Side-chain fit in a minibinder for the Glomeromycetes protein 3799_t:CDS:1

The site on 3799_t:CDS:1, a protein from Glomeromycetes, posed the problem of covering a largely greasy surface of strands and loops while accommodating the charged and polar groups scattered across it. The starting binder was a helical protein of 75 residues. All structures and outcomes described here were computed, and none rests on a measured affinity.

The target sequence, possibly a single domain, was: MNDQISDSNSKPFPVTTRQSARVINGDHTEVLVLGFIDKILVIISQYGSIGSLIYATLEKSPAPLALSPTTASTPLLGIYPTLYQLYVNEIAQLIRNENQGEQRGVVVGLALKERAENEGTLGNTEVFENAMEMIKECKVW

The starting binder was: MSRRFRRRVRARVRELRRRSEEEQAELLDRMAGGFSEYRRALRERYRGDPEFVRRLERLVREALLTAAAAELERR

The binder's fourth helix lay across the target's strands, its third helix met the region around target Pro14 and Phe36, and its residues 31 to 33 made backbone hydrogen bonds to the target. Each candidate was made from, and compared with, the best design so far, called the reference.

Valine in place of Ala67 gave a binder predicted to be stronger than the starting design. In the fourth helix, alanine had only grazed target Lys39, Tyr55, Leu76 and Val107. Valine packed against all but Leu76, so its added methyl groups probably filled spare room. Binder Leu56 also gained contact with target Leu32, while binder Glu71 ceased packing against Tyr55. This candidate became the reference.

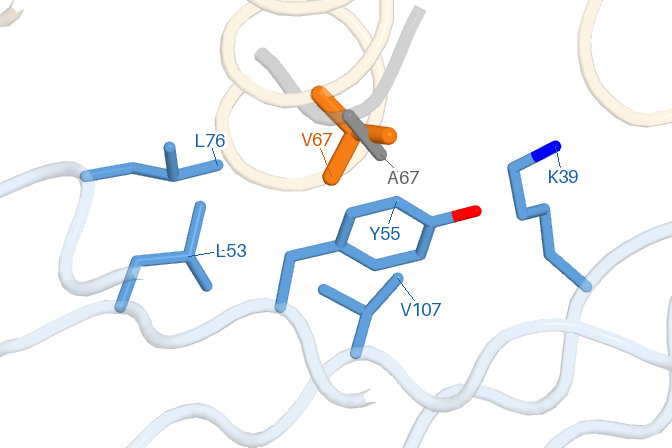
Valine (new side chain, orange) in place of Ala67 (old side chain, gray), with target Lys39, Tyr55, Leu76 and Val107 in blue. Throughout, dashed lines are the polar contacts of just the one model drawn; a bond that most other predictions lack is treated as absent in the text.

The model suggested that methionine in place of Leu59 left affinity far lower than before. Leucine, also in the fourth helix, had rested on target Ile43. Methionine kept that contact and reached Ser49 and Ile50, although binder Leu56 lost target Leu32. These changes did not explain so large a decline, and leucine stayed.

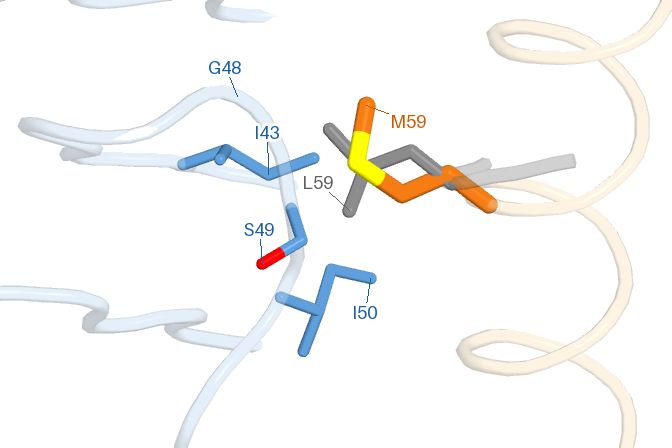
Methionine in place of Leu59, with target Ile43, Ser49 and Ile50.

Against the reference, tryptophan in place of Gly33 was predicted to make a much poorer binder. This loop glycine had formed a backbone hydrogen bond with target Ile37. Tryptophan lost it and merely brushed Val15 and Phe36. Binder Met31 lost its backbone bond to target Lys39, and binder Ala32 lost both its bond to Ile37 and its packing on Phe36. The bulky ring apparently displaced the segment, and glycine was retained.

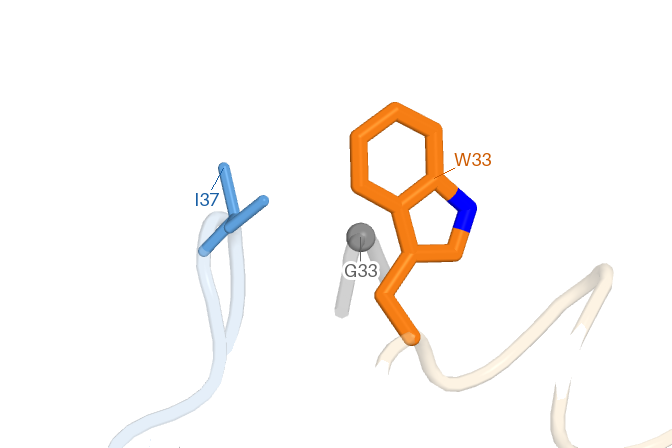
Tryptophan in place of Gly33, with target Ile37.

Arginine in place of Leu59 had essentially no effect on predicted binding. It packed against target Ile43 as leucine had, presumably through the hydrocarbon part of its side chain. Since a long, charged residue was tolerated, neither length nor flexibility alone accounted for the methionine result. The reference kept leucine.

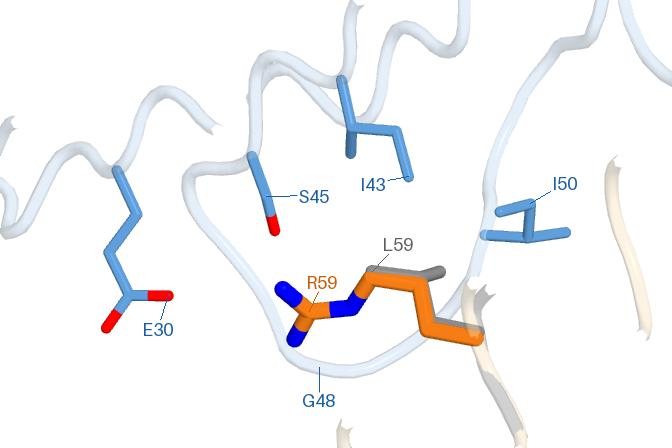
Arginine in place of Leu59, with target Glu30, Ile43 and Ile50.

Glutamine in place of Ala32, together with leucine in place of Phe35, gave a far weaker predicted binder, for which no reliable complex was obtained. Ala32, ending the second helix, had nestled against target Phe36 and Lys39 and bonded through its backbone to Ile37 and Asp38. Phe35, in the third helix, had also touched Phe36. Crowding at the first position or lost aromatic contact at the second could have been responsible, and both edits were dropped.

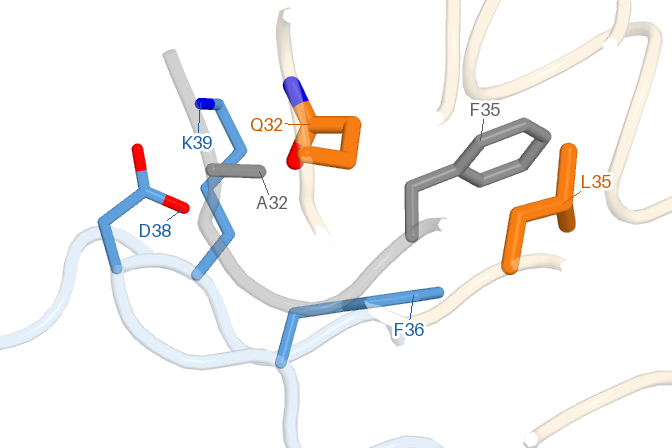
Glutamine in place of Ala32 and leucine in place of Phe35, with target Phe36, Asp38 and Lys39.

In the model, leucine in place of Ala41 lowered affinity. Alanine had packed from the third helix onto target Phe13, whereas leucine only skimmed Val15, and binder Arg45 lost Phe13 as well. The larger side chain may have held the helix away from this stretch of the target. Alanine remained.

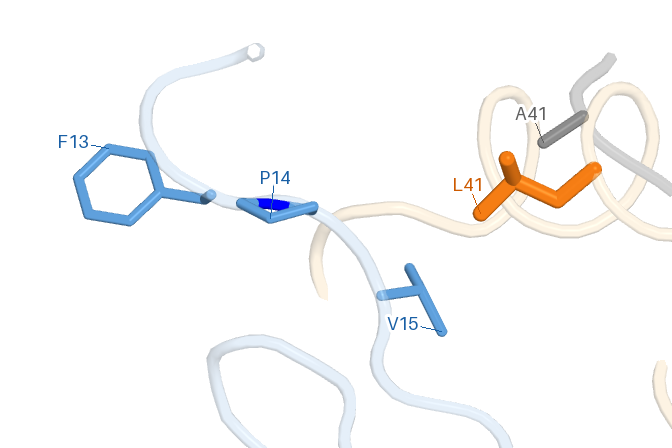
Leucine in place of Ala41, with target Phe13, Pro14 and Val15.

Phenylalanine in place of Tyr38, combined with valine in place of Thr66, was predicted to yield a better binder. Both positions kept their partners: target Val15, Leu34 and Phe36 for residue 38 in the third helix, and Leu53 and Leu76 for residue 66 in the fourth. Each edit removed a hydroxyl from greasy surroundings, plausibly making burial cheaper, though neither could be credited separately. Binder Leu56 lost target Leu32, and binder Glu71 lost its hydrogen bond to Tyr55. The pair joined Val67 in the new reference.

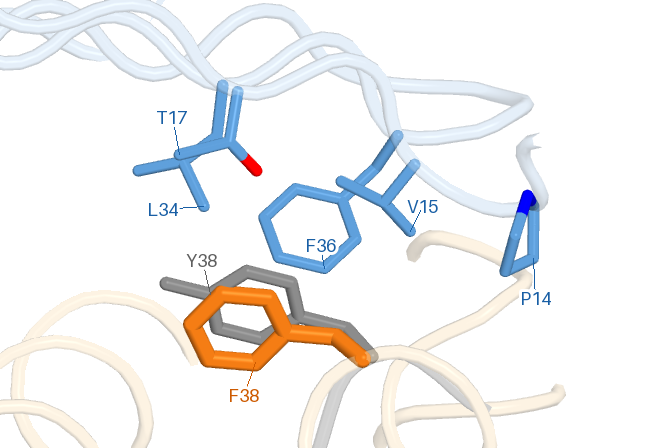
Phenylalanine in place of Tyr38, with target Val15, Leu34 and Phe36.

Isoleucine in place of Arg6 with tryptophan in place of Val67 was strongly unfavorable for predicted binding, and left the binder without a credible placement. Arg6, in the first helix, had only lightly touched target Pro75, Leu76 and Gly78, while Val67 had fitted against Tyr55 and Val107. Tryptophan may have overfilled a space that suited valine, but the edit at position 6 could also have contributed. Neither was kept.

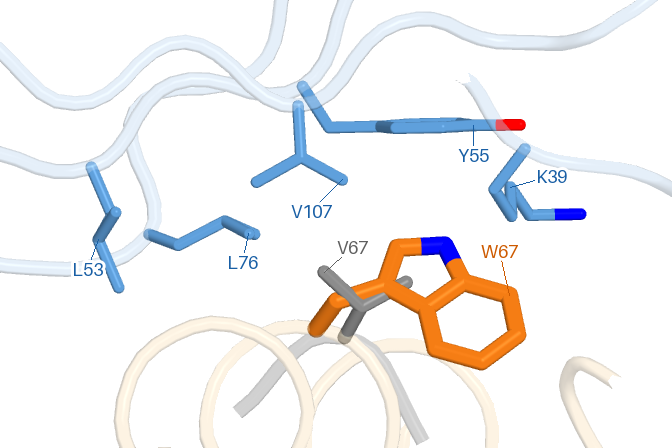
Tryptophan in place of Val67, with target Lys39, Tyr55, Leu76 and Val107.

Proline in place of Ala70 and phenylalanine in place of Glu71 together made a much weaker binder in the prediction, with no dependable bound arrangement. Ala70 had lain against target Leu76, and Glu71 had formed a salt bridge with Lys39. Proline tends to disrupt a helix, and phenylalanine cannot pair with a charge, so either edit might have done the damage. The reference stood.

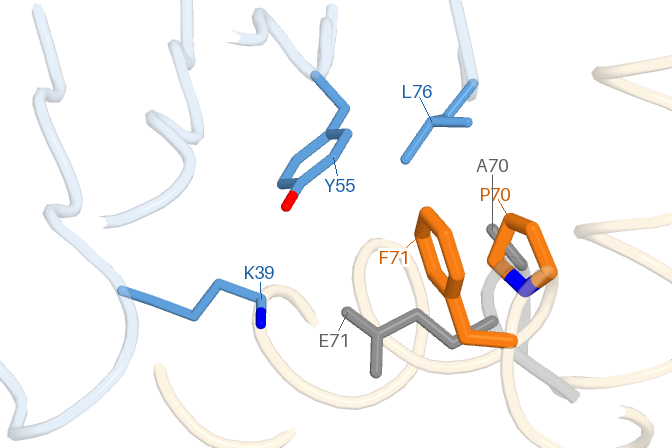
Proline in place of Ala70 and phenylalanine in place of Glu71, laid onto the earlier design's pose, with target Lys39, Tyr55 and Leu76.

The calculation suggested that valine in place of Gly34 left affinity much lower, and it could not settle on a complex. This loop glycine had made only glancing contact with target Val15, Phe36 and Ile37. It may have mattered instead by permitting a backbone turn, or a close approach, that branched valine could not. Glycine was kept.

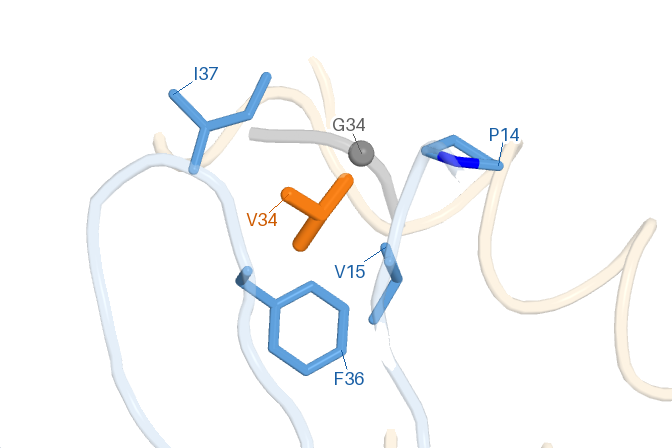
Valine in place of Gly34, laid onto the earlier design's pose, with target Val15, Phe36 and Ile37.

Relative to the reference, phenylalanine in place of Arg6 with glutamine in place of Glu44 was predicted to leave a far poorer binder. Phenylalanine packed against target Pro75, which arginine had only grazed. In the third helix, Glu44 had formed a salt bridge with target Lys11, and neutral glutamine found no lasting partner. Losing the charge pair was a plausible cause, although both candidates that replaced Arg6 had fared badly. The edits were discarded.

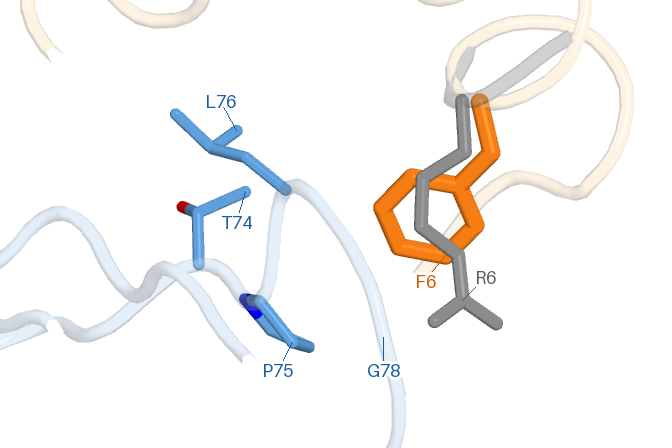
Phenylalanine in place of Arg6, with target Thr74, Pro75 and Leu76.

Serine in place of Glu37 was unfavorable for modelled binding. Both residues packed from the third helix against target Pro14, but binder Met31 lost its contact with target Lys39. Serine offers less surface and supports a helix less well, which might have mattered, though the contacts gave no clear explanation. Glutamate stayed.

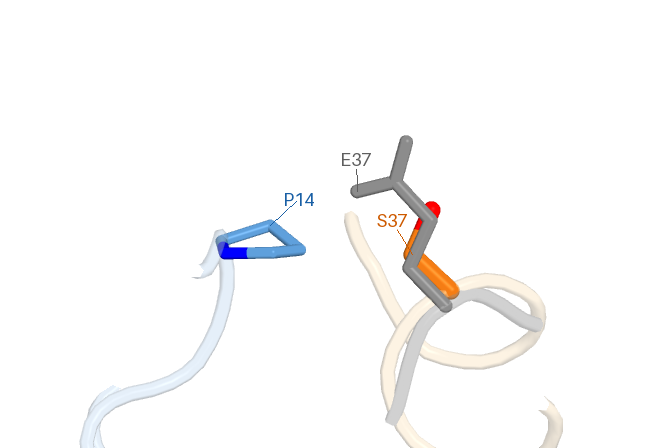
Serine in place of Glu37, with target Pro14.

Isoleucine in place of Val60 gave a binder predicted to be about as effective as the reference. Valine, in the fourth helix, had sat among target Leu34, Phe36 and Leu41, and isoleucine kept the latter two. The extra carbon seemed to be accommodated without benefit, so valine was retained.

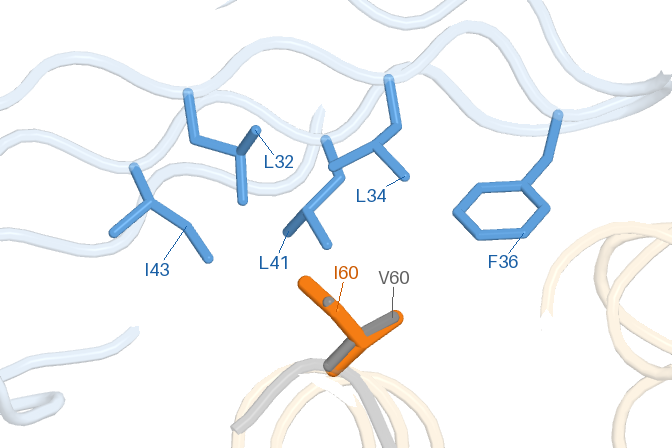
Isoleucine in place of Val60, with target Leu34, Phe36 and Leu41.

According to the model, glutamine in place of Val60 left affinity far below that of the reference, and no trustworthy complex emerged. A longer side chain ending in a polar amide was presumably ill suited to the nonpolar patch of target Leu34, Phe36 and Leu41. The edit was dropped.

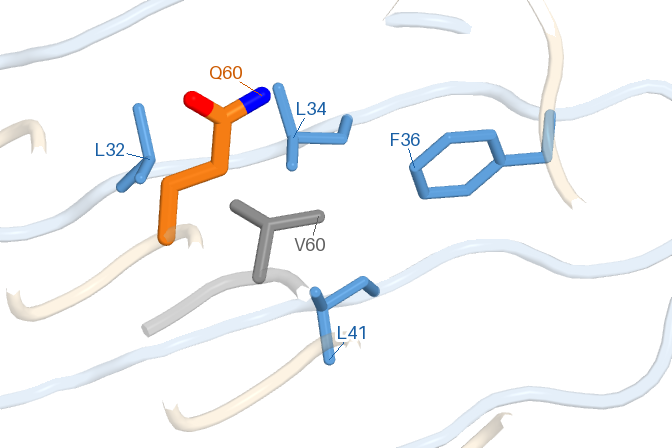
Glutamine in place of Val60, with target Leu34, Phe36 and Leu41.

Leucine in place of Val60 was predicted to make a much poorer binder, again without a reliable placement. Hydrophobicity was therefore insufficient at this patch. Valine and isoleucine branch at the first side-chain carbon, whereas leucine and glutamine carry their bulk farther out, so shape probably made the difference. Valine remained.

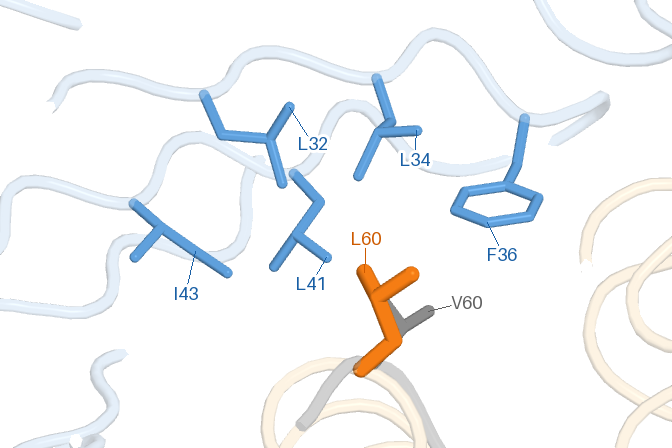
Leucine in place of Val60, with target Leu34, Phe36 and Leu41.

Tyrosine in place of Ala32, paired with isoleucine in place of Val66, was strongly unfavorable in the prediction, and the bound arrangement was left uncertain. Tyrosine may have crowded target Phe36 and Lys39 and broken the backbone bonds to Ile37 and Asp38, while isoleucine added bulk against Leu53 and Leu76. Both candidates that enlarged Ala32 had done badly, but each carried a second edit. Neither of these edits was adopted.

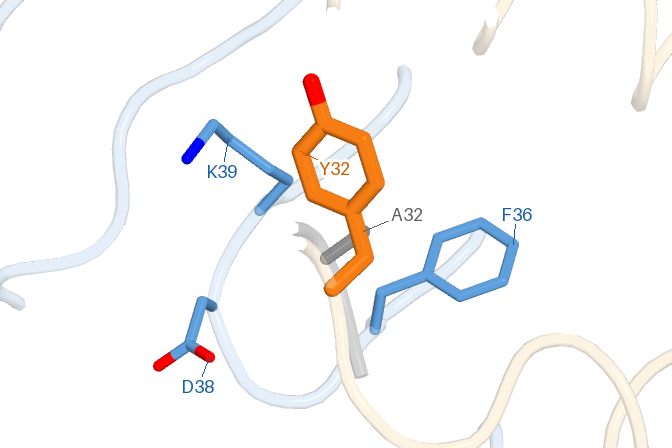
Tyrosine in place of Ala32, laid onto the earlier design's pose, with target Phe36, Asp38 and Lys39.

The best design overall carried Phe38, Val66 and Val67. It was predicted to bind better than the start, with a confidently modelled interface.

Its sequence was: MSRRFRRRVRARVRELRRRSEEEQAELLDRMAGGFSEFRRALRERYRGDPEFVRRLERLVREALLVVAAAELERR

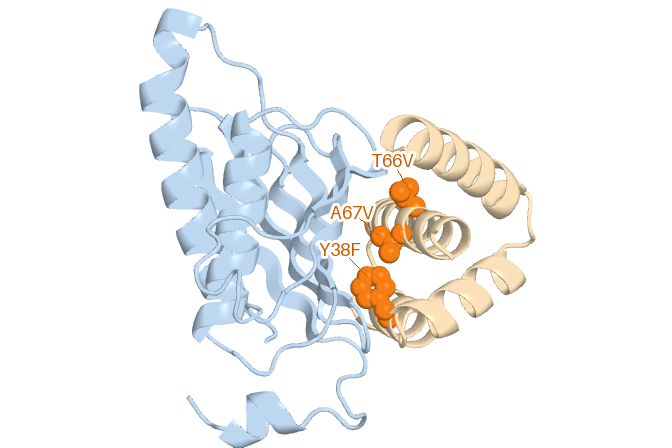
The final complex, with the target in pale blue, the binder in pale orange and the side chains that differ from the start as orange spheres.

Taken together, the predictions favored closely fitted nonpolar side chains on the target's strands. The fourth helix carried much of this surface, with valine or isoleucine at 60 against target Phe36 and Leu41, valine at 67 against Tyr55 and Val107, and Ala63, Leu64 and Ala70 alongside. Phe38 against target Val15, Leu34 and Phe36 and Val66 against Leu53 and Leu76 were favored as a pair. Position 59 accepted leucine or arginine, but not methionine.

Around this core, the predictions favored glycines at 33 and 34, alanine at 41 and glutamate at 37, preserving the backbone bonds to target Ile37 and Asp38 and the approach to Pro14. Less certainly, because the evidence came from paired edits, they favored keeping Ala32, Arg6 and the salt bridges from Glu44 to target Lys11 and from Glu71 to target Lys39. They argued against bulk in the binder's loop and against leucine or glutamine at 60, and cast doubt on tryptophan at 67 and proline in the fourth helix.